A minibinder for a ubiquitin-like domain from Streblomastix strix

The surface this binder covers takes in one face of a helix, a neighbouring strand, the loops around them and the target's amino terminus. It mixes hydrophobic side chains with charged groups and exposed backbone. The target is a ubiquitin-like domain-containing protein from Streblomastix strix, and the binder is a helical protein of 90 residues.

Target sequence: MKALNLGVKVNQRQTQFNLLVVQNMEVKYLRTRIAAQLDASPDQIYLTFQKKEVSDKNRDGQDNTLLDYNIRGNCWVQAQVVEAEGLKL

Starting binder: SSELEEEIDRLARNLLKFYDGEISLRSVKKVFLLAANGERERFKEAFEEIIGKYMSDLSESEREQLREEMFQVARSVKREVERKERRRAQ

At the outset, the binder's first helix lies along the target's M1, the loop from V22 to E26, and K28 and Y29. Its fourth helix crosses the target's L19, L20, T32, R33 and P42. Every structure and binding effect here comes from computation, not experiment. Each round makes one mutation in the parent, meaning the best design so far, and compares the two.

Round 1. How is binding affected by N14W in the binder's first helix?

Prediction: Negatively. In the parent, N14 hydrogen bonds to the backbone of the target's N24 and E26 while resting against M25, E26 and Y29. The tryptophan variant cannot be placed on the target with confidence. A bulky ring is probably a poor substitute for a small amide that pairs with exposed backbone. The parent keeps N14.

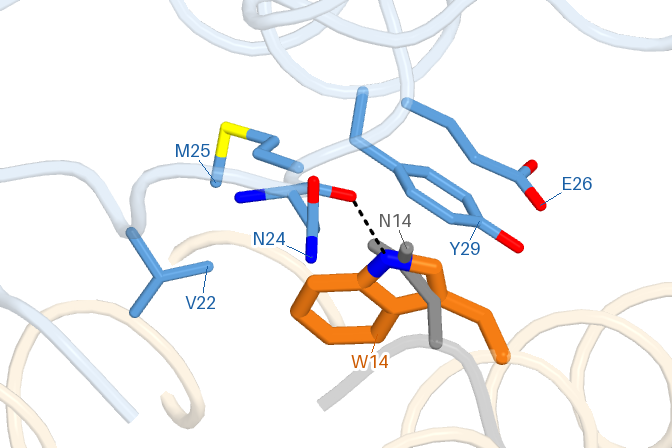
N14W near the target's N24, M25, E26 and Y29, with the old side chain gray, the new one orange and target residues blue. Only one of the repeated predictions is pictured each time, with dashes for its possible hydrogen bonds; the discussion ignores those that don't recur across predictions.

Round 2. The variant with R79F, in the fourth helix, binds about as well as the parent. True or false?

Prediction: False; it binds far worse. R79 only grazes the target's A36, yet with phenylalanine there the model finds no dependable binding arrangement. So light a contact does not explain so large a loss, and the mutation is dropped.

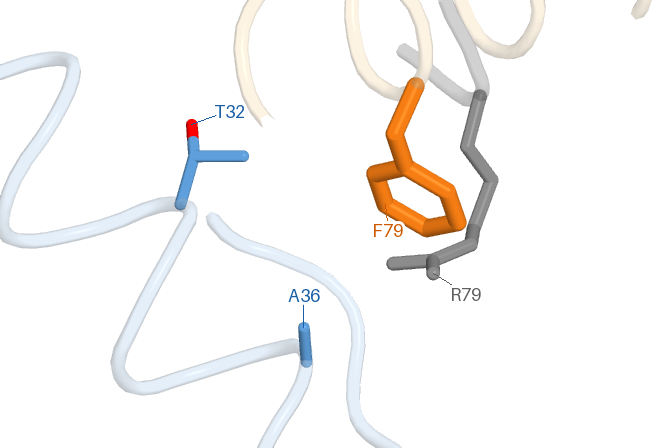
R79F with the target's T32 and A36.

Round 3. What is the expected outcome of Q72D, also in the fourth helix?

Prediction: Binding is likely much impaired. Q72 lies against the target's R33, and the aspartate variant has no reliable pose. An acid beside an arginine might look attractive, but aspartate is shorter than glutamine and less comfortable in a helix, either of which could count against it. Q72 stays.

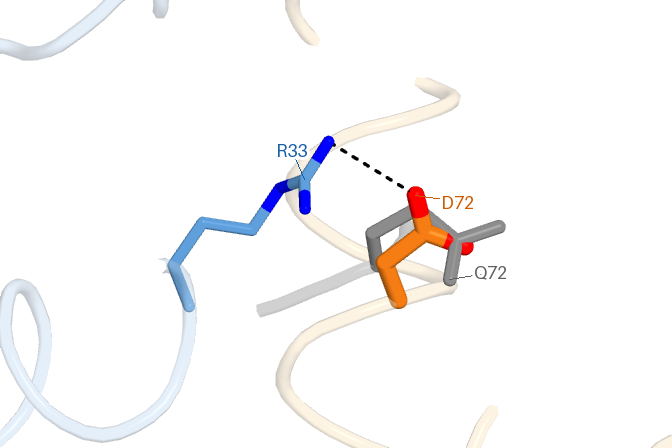
Q72D beside the target's R33.

Round 4. How does R83K, near the end of the fourth helix, affect binding?

Prediction: It doesn't, really. R83 brushes the target's S41, P42 and D43, while lysine brushes only S41. The mutation keeps the positive charge at the rim of the site, where little seems to depend on the exact side chain. With no gain, the parent is unchanged.

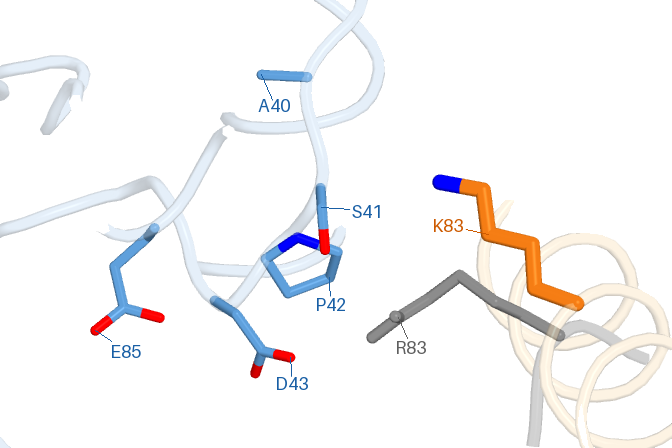
R83K near the target's S41, P42 and D43.

Round 5. True or false: the parent and a variant with E7R, in the first helix, bind about equally?

Prediction: False; the variant binds far worse. E7 forms a salt bridge with the target's K28, and after the charge reversal the binder's placement becomes uncertain. Arginine presumably turns an attraction to that lysine into a repulsion. E7 is retained.

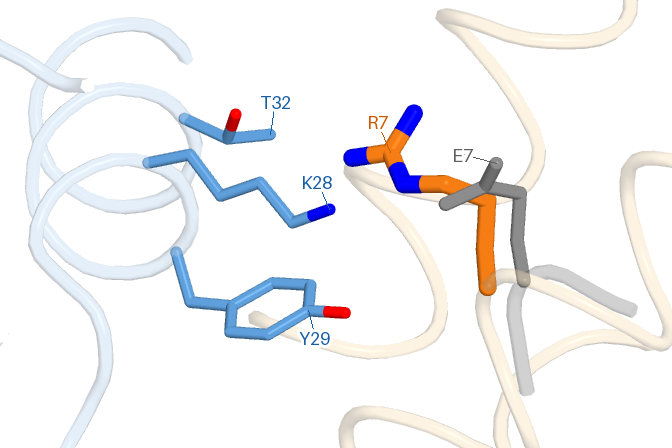
E7R near the target's K28, Y29 and T32, with the variant laid onto the parent's pose.

Round 6. Relative to the parent, what should we expect from E69D in the fourth helix?

Prediction: Binding is likely much improved. E69 lies against the target's L19 and L20 and forms a salt bridge with R33. Aspartate, a carbon shorter, keeps that bridge and packs against R33, leaving the leucines behind.

The whole binder shifts as well. Its R10 gains a salt bridge with the target's E26 and packs against K28, and its N14 gains a hydrogen bond to E26. In exchange, binder E7 loses its bridge to K28, binder L11 its backbone hydrogen bond to Y29, and N14 its bond to the backbone of N24. The benefit may lie in this new seating as much as in the local contact. E69D is carried forward.

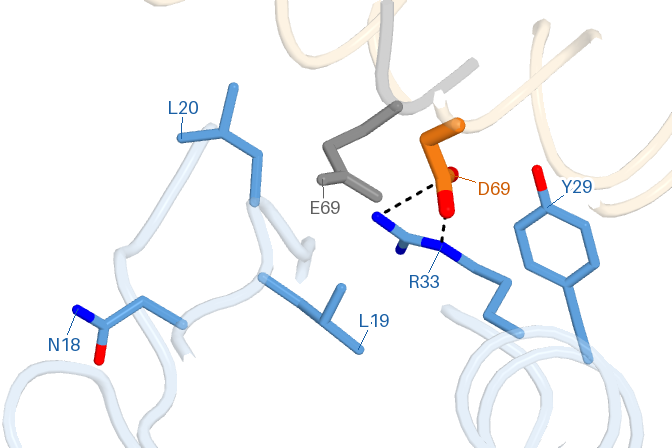
E69D among the target's L19, L20, Y29 and R33.

Round 7. What does E80K, in the fourth helix, do to binding?

Prediction: It weakens it greatly. E80 hydrogen bonds to the target's S41 and rests on P42, though it also sits close to the like-charged D43. Lysine might seem a good partner for D43, but it makes no lasting contact with the target. The bond to S41 apparently matters more than relieving the repulsion, and E80 stays.

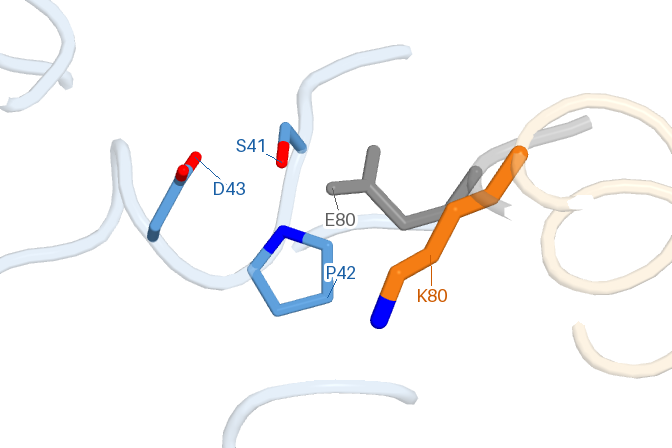
E80K by the target's S41, P42 and D43.

Round 8. With V73A in the fourth helix, binding stays about the same. True or false?

Prediction: False; the variant binds far worse. V73 packs against T32 and R33 on the target's helix, whereas alanine only skims these residues and A36. A salt bridge that the parent makes between binder R79 and target D39 also disappears. Valine's branched side chain probably fills a space between the helices that a methyl group cannot, so it is kept.

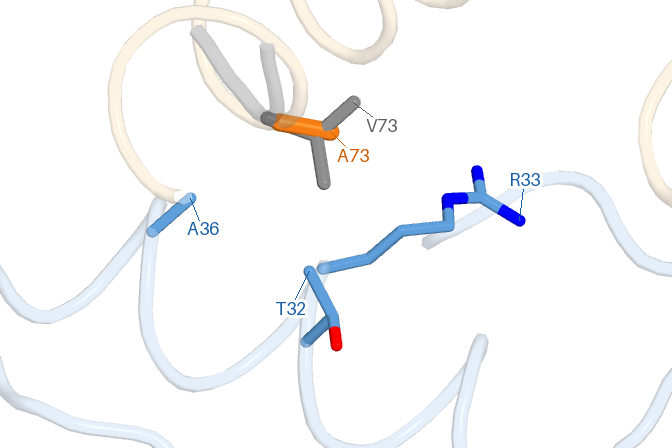
V73A facing the target's T32, R33 and A36.

Round 9. What outcome is expected for N14L in the first helix?

Prediction: Binding is likely much impaired. N14 now hydrogen bonds to both the backbone and the side chain of the target's E26, and packs against E26 and Y29. The leucine variant yields no trustworthy pose. Leucine is close to asparagine in size but its side chain cannot hydrogen bond, so this result and the tryptophan one together suggest a need for a compact polar group. N14 remains.

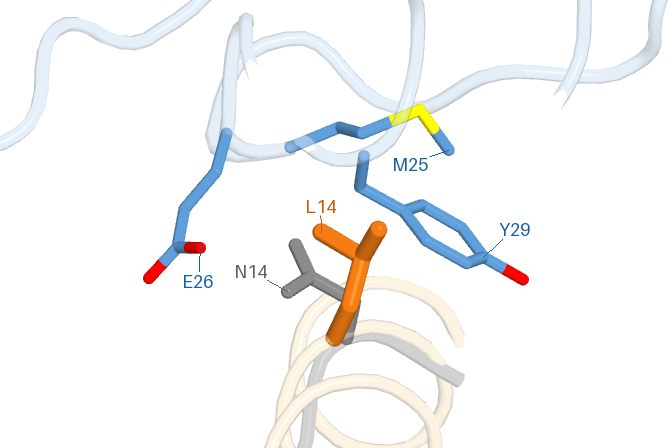
N14L near the target's M25, E26 and Y29, with the variant laid onto the parent's pose.

Round 10. How is binding affected by Q72K in the fourth helix?

Prediction: Positively. In this parent Q72 makes only glancing contact with the target's A36, and lysine lightly touches A36 and Q37. These contacts do not account for the gain. Lysine is long and favors helices, unlike the aspartate tried earlier, which might be part of the reason. Q72K joins E69D in the parent.

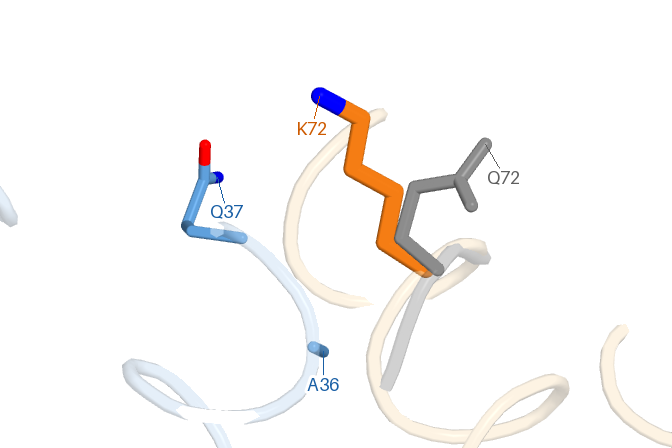
Q72K near the target's A36 and Q37.

Round 11. A variant with D69E, restoring the starting residue, binds about as well as the parent. True or false?

Prediction: False; it binds far worse. Both acids form a salt bridge with the target's R33, but glutamate also reaches L20, and the pose shifts. Binder L11 regains its backbone hydrogen bond to the target's Y29, and binder N14 its bond to the backbone of N24. Meanwhile N14 loses a hydrogen bond to E26, binder K17 loses its bond to the N24 backbone, and binder F18 leaves A3.

The shift also brings binder K72 near the like-charged R33. In this parent, the longer acid seems to push the binder back toward its earlier seating. D69 is kept.

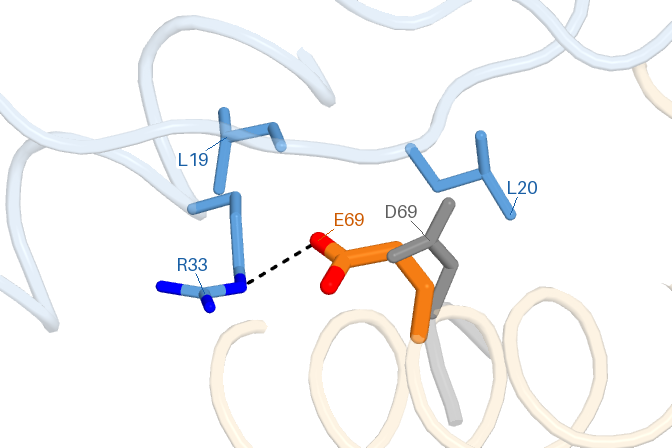
D69E with the target's L19, L20 and R33, the old binder laid onto the new pose.

Round 12. How is E80D, in the fourth helix, expected to compare with the parent?

Prediction: Binding is likely comparable. Aspartate gives up glutamate's packing against the target's S41 and P42 but preserves the hydrogen bond to S41. That points to the bond as the useful part of this contact. The parent keeps E80.

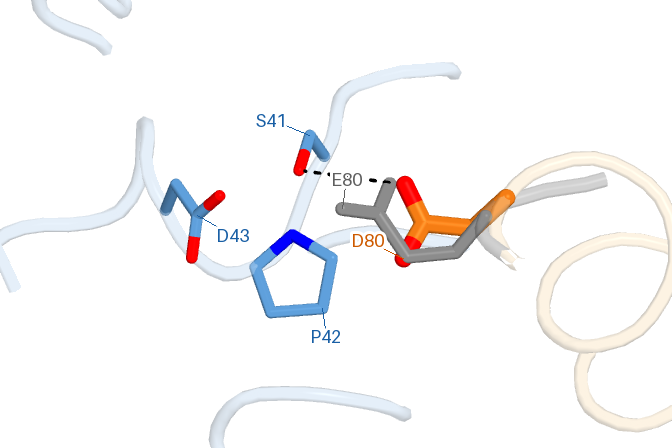
E80D by the target's S41, P42 and D43.

Round 13. What effect does E80P, at the same position, have on binding?

Prediction: A negative one. Proline makes no persistent contact with the target, losing both the hydrogen bond to S41 and the packing against S41 and P42. It may also disturb the binder's helix. Of the residues tried here, only the acids hold on to S41, and E80 again stays.

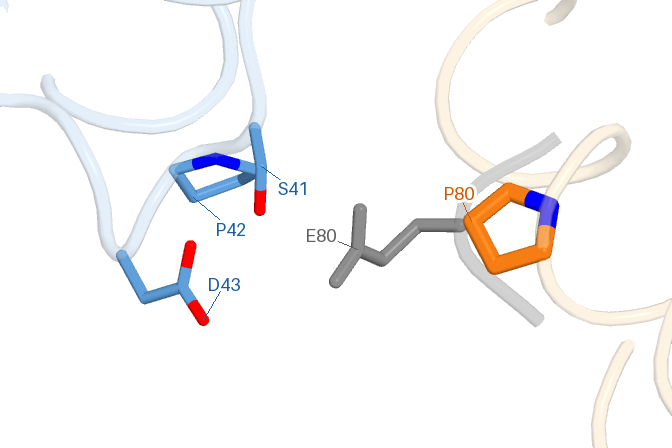
E80P by the target's S41, P42 and D43.

Round 14. True or false: R10Y, in the first helix, leaves binding about where it is?

Prediction: True. R10 forms salt bridges with the target's E26 and D63 and packs against K28, despite their shared charge. Tyrosine instead hydrogen bonds to E26 and the backbone of Y29, and packs against E26, K28 and Y29. Elsewhere, binder K17 gains a salt bridge with E26 and binder V73 packs on A36, while N14 loses a hydrogen bond and its packing with E26. The gains and losses appear to cancel, and R10 remains.

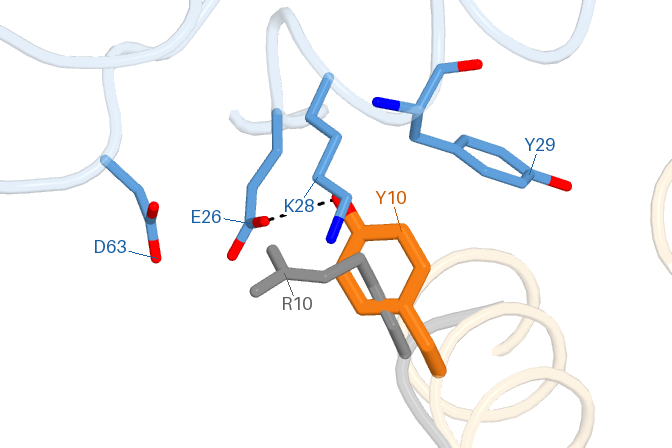
R10Y among the target's E26, K28, Y29 and D63.

Round 15. What is the expected result of D69S in the fourth helix?

Prediction: Binding is likely impaired. Serine still hydrogen bonds to the target's R33, but a neutral hydroxyl cannot replace aspartate's salt bridge. A short side chain is evidently not enough, and the negative charge seems to contribute. D69 stays.

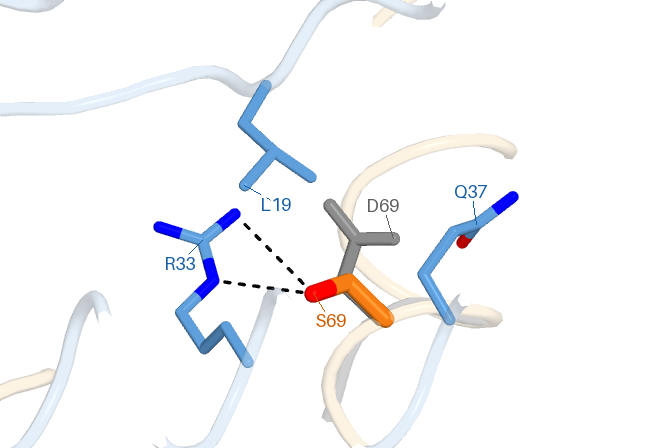
D69S near the target's L19, R33 and Q37.

Round 16. How does M70H, in the fourth helix, affect binding?

Prediction: Positively. M70 has no consistent contact with the target in this parent. Histidine packs against the target's Y29 and hydrogen bonds to it, plausibly because a polar aromatic ring suits both the ring and the hydroxyl of tyrosine. Binder Q65 also settles against L20 and binder V73 against A36, while binder F18 loses its packing with M25. M70H is carried forward with E69D and Q72K.

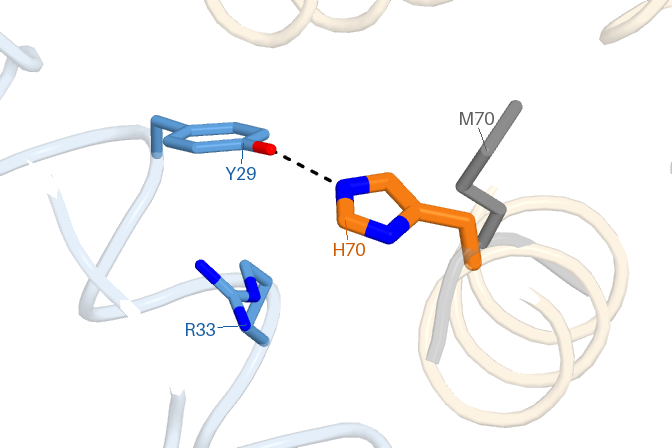
M70H near the target's Y29 and R33.

Round 17. The variant with F18M, in the first helix, and the parent bind about equally. True or false?

Prediction: False; the variant binds worse. F18 covers a hydrophobic patch formed by the target's A3, L20, V21 and V22, of which methionine reaches only L20 and V22. The packing of binder Q65 on L20 and of binder H70 on Y29 is lost too. A broad, rigid ring probably fills this patch better than a flexible chain, and F18 is retained.

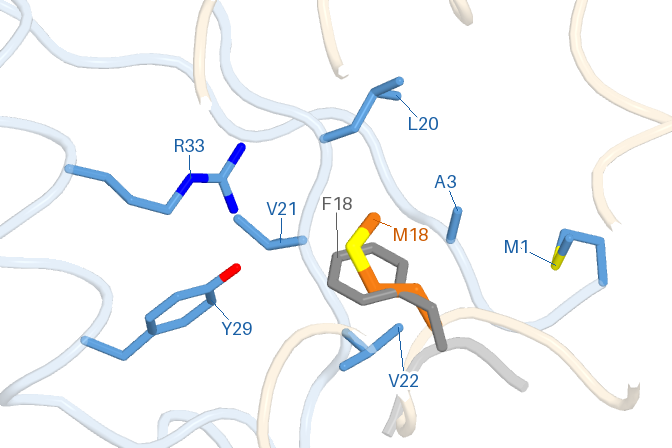
F18M against the target's A3, L20, V21 and V22.

Round 18. Relative to the parent, what is expected of E7D in the first helix?

Prediction: Binding is likely comparable. By now E7 only brushes the target's K28, its salt bridge having gone in round 6, and aspartate makes no regular contact. Unlike the earlier arginine, this mutation keeps the charge, and there is little contact left to lose. The parent is unchanged.

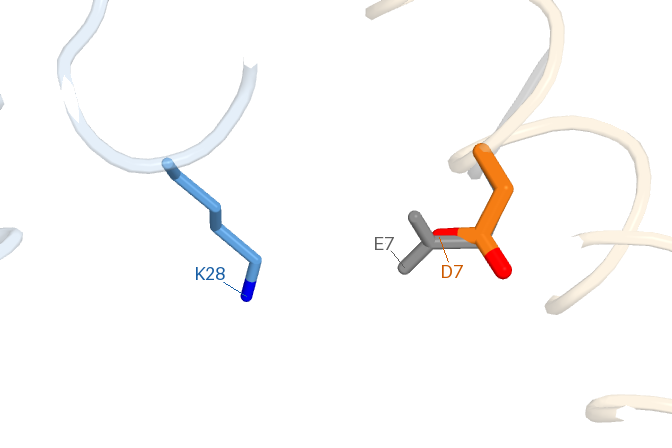
E7D near the target's K28.

Round 19. How is binding affected by D69E in the parent that now carries H70?

Prediction: It isn't, really. D69 has a salt bridge with the target's R33 and a hydrogen bond to Q37, and glutamate keeps only the bridge. Binder R10 also loses its bridge to D63, binder N14 a hydrogen bond to E26, and binder Q65 its bond to the backbone of the target's N18.

The same mutation carries a large predicted penalty in round 11, and the two parents differ only at position 70. Histidine's hold on the target's Y29 may steady the binder enough to tolerate the longer acid. With nothing gained, D69 stays.

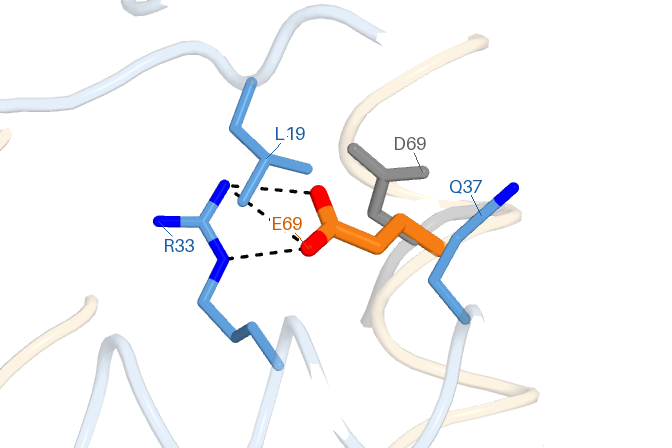
D69E near the target's L19, R33 and Q37.

The best design overall carries E69D, M70H and Q72K, all in the fourth helix. It is predicted to bind far better than the starting binder, and its interface is modelled with confidence.

Final binder: SSELEEEIDRLARNLLKFYDGEISLRSVKKVFLLAANGERERFKEAFEEIIGKYMSDLSESEREQLREDHFKVARSVKREVERKERRRAQ

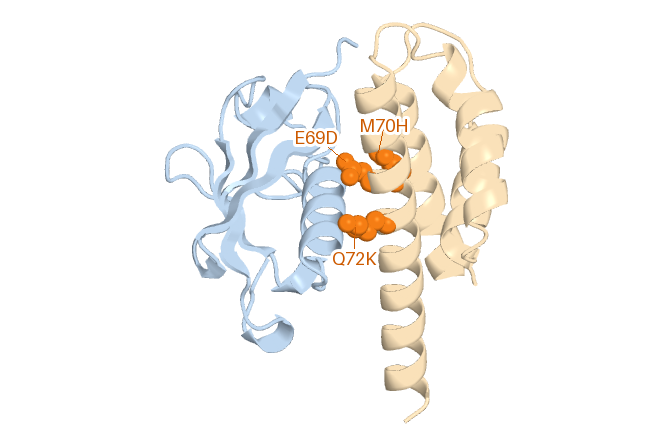
The final complex, with the target pale blue, the binder pale orange and the side chains that differ from the start as orange spheres.

What does this target want from a binder? On the fourth helix, the predictions favor an acid at 69 to pair with the target's R33. Aspartate is the safer choice, although glutamate does about as well once H70 is present. They also favor histidine at 70 against the target's Y29, valine at 73 against T32, R33 and A36, and either acid at 80 to hydrogen bond with S41. Lysine is preferred at 72, for reasons the contacts leave unclear, and arginine at 79, which pairs with the target's D39 in the final model.

On the first helix, the predictions favor asparagine at 14 to bond with the target's E26 and its backbone, and phenylalanine at 18 to cover the hydrophobic patch around L20 and V22. There is more freedom at the edges, where the binder tolerates tyrosine at 10, aspartate at 7 and lysine at 83.

The predictions argue against large or hydrophobic replacements at binder position 14, methionine at 18, alanine at 73 and serine at 69. They also disfavor arginine at 7 while it faces the target's K28, aspartate at 72, phenylalanine at 79, and lysine or proline at 80.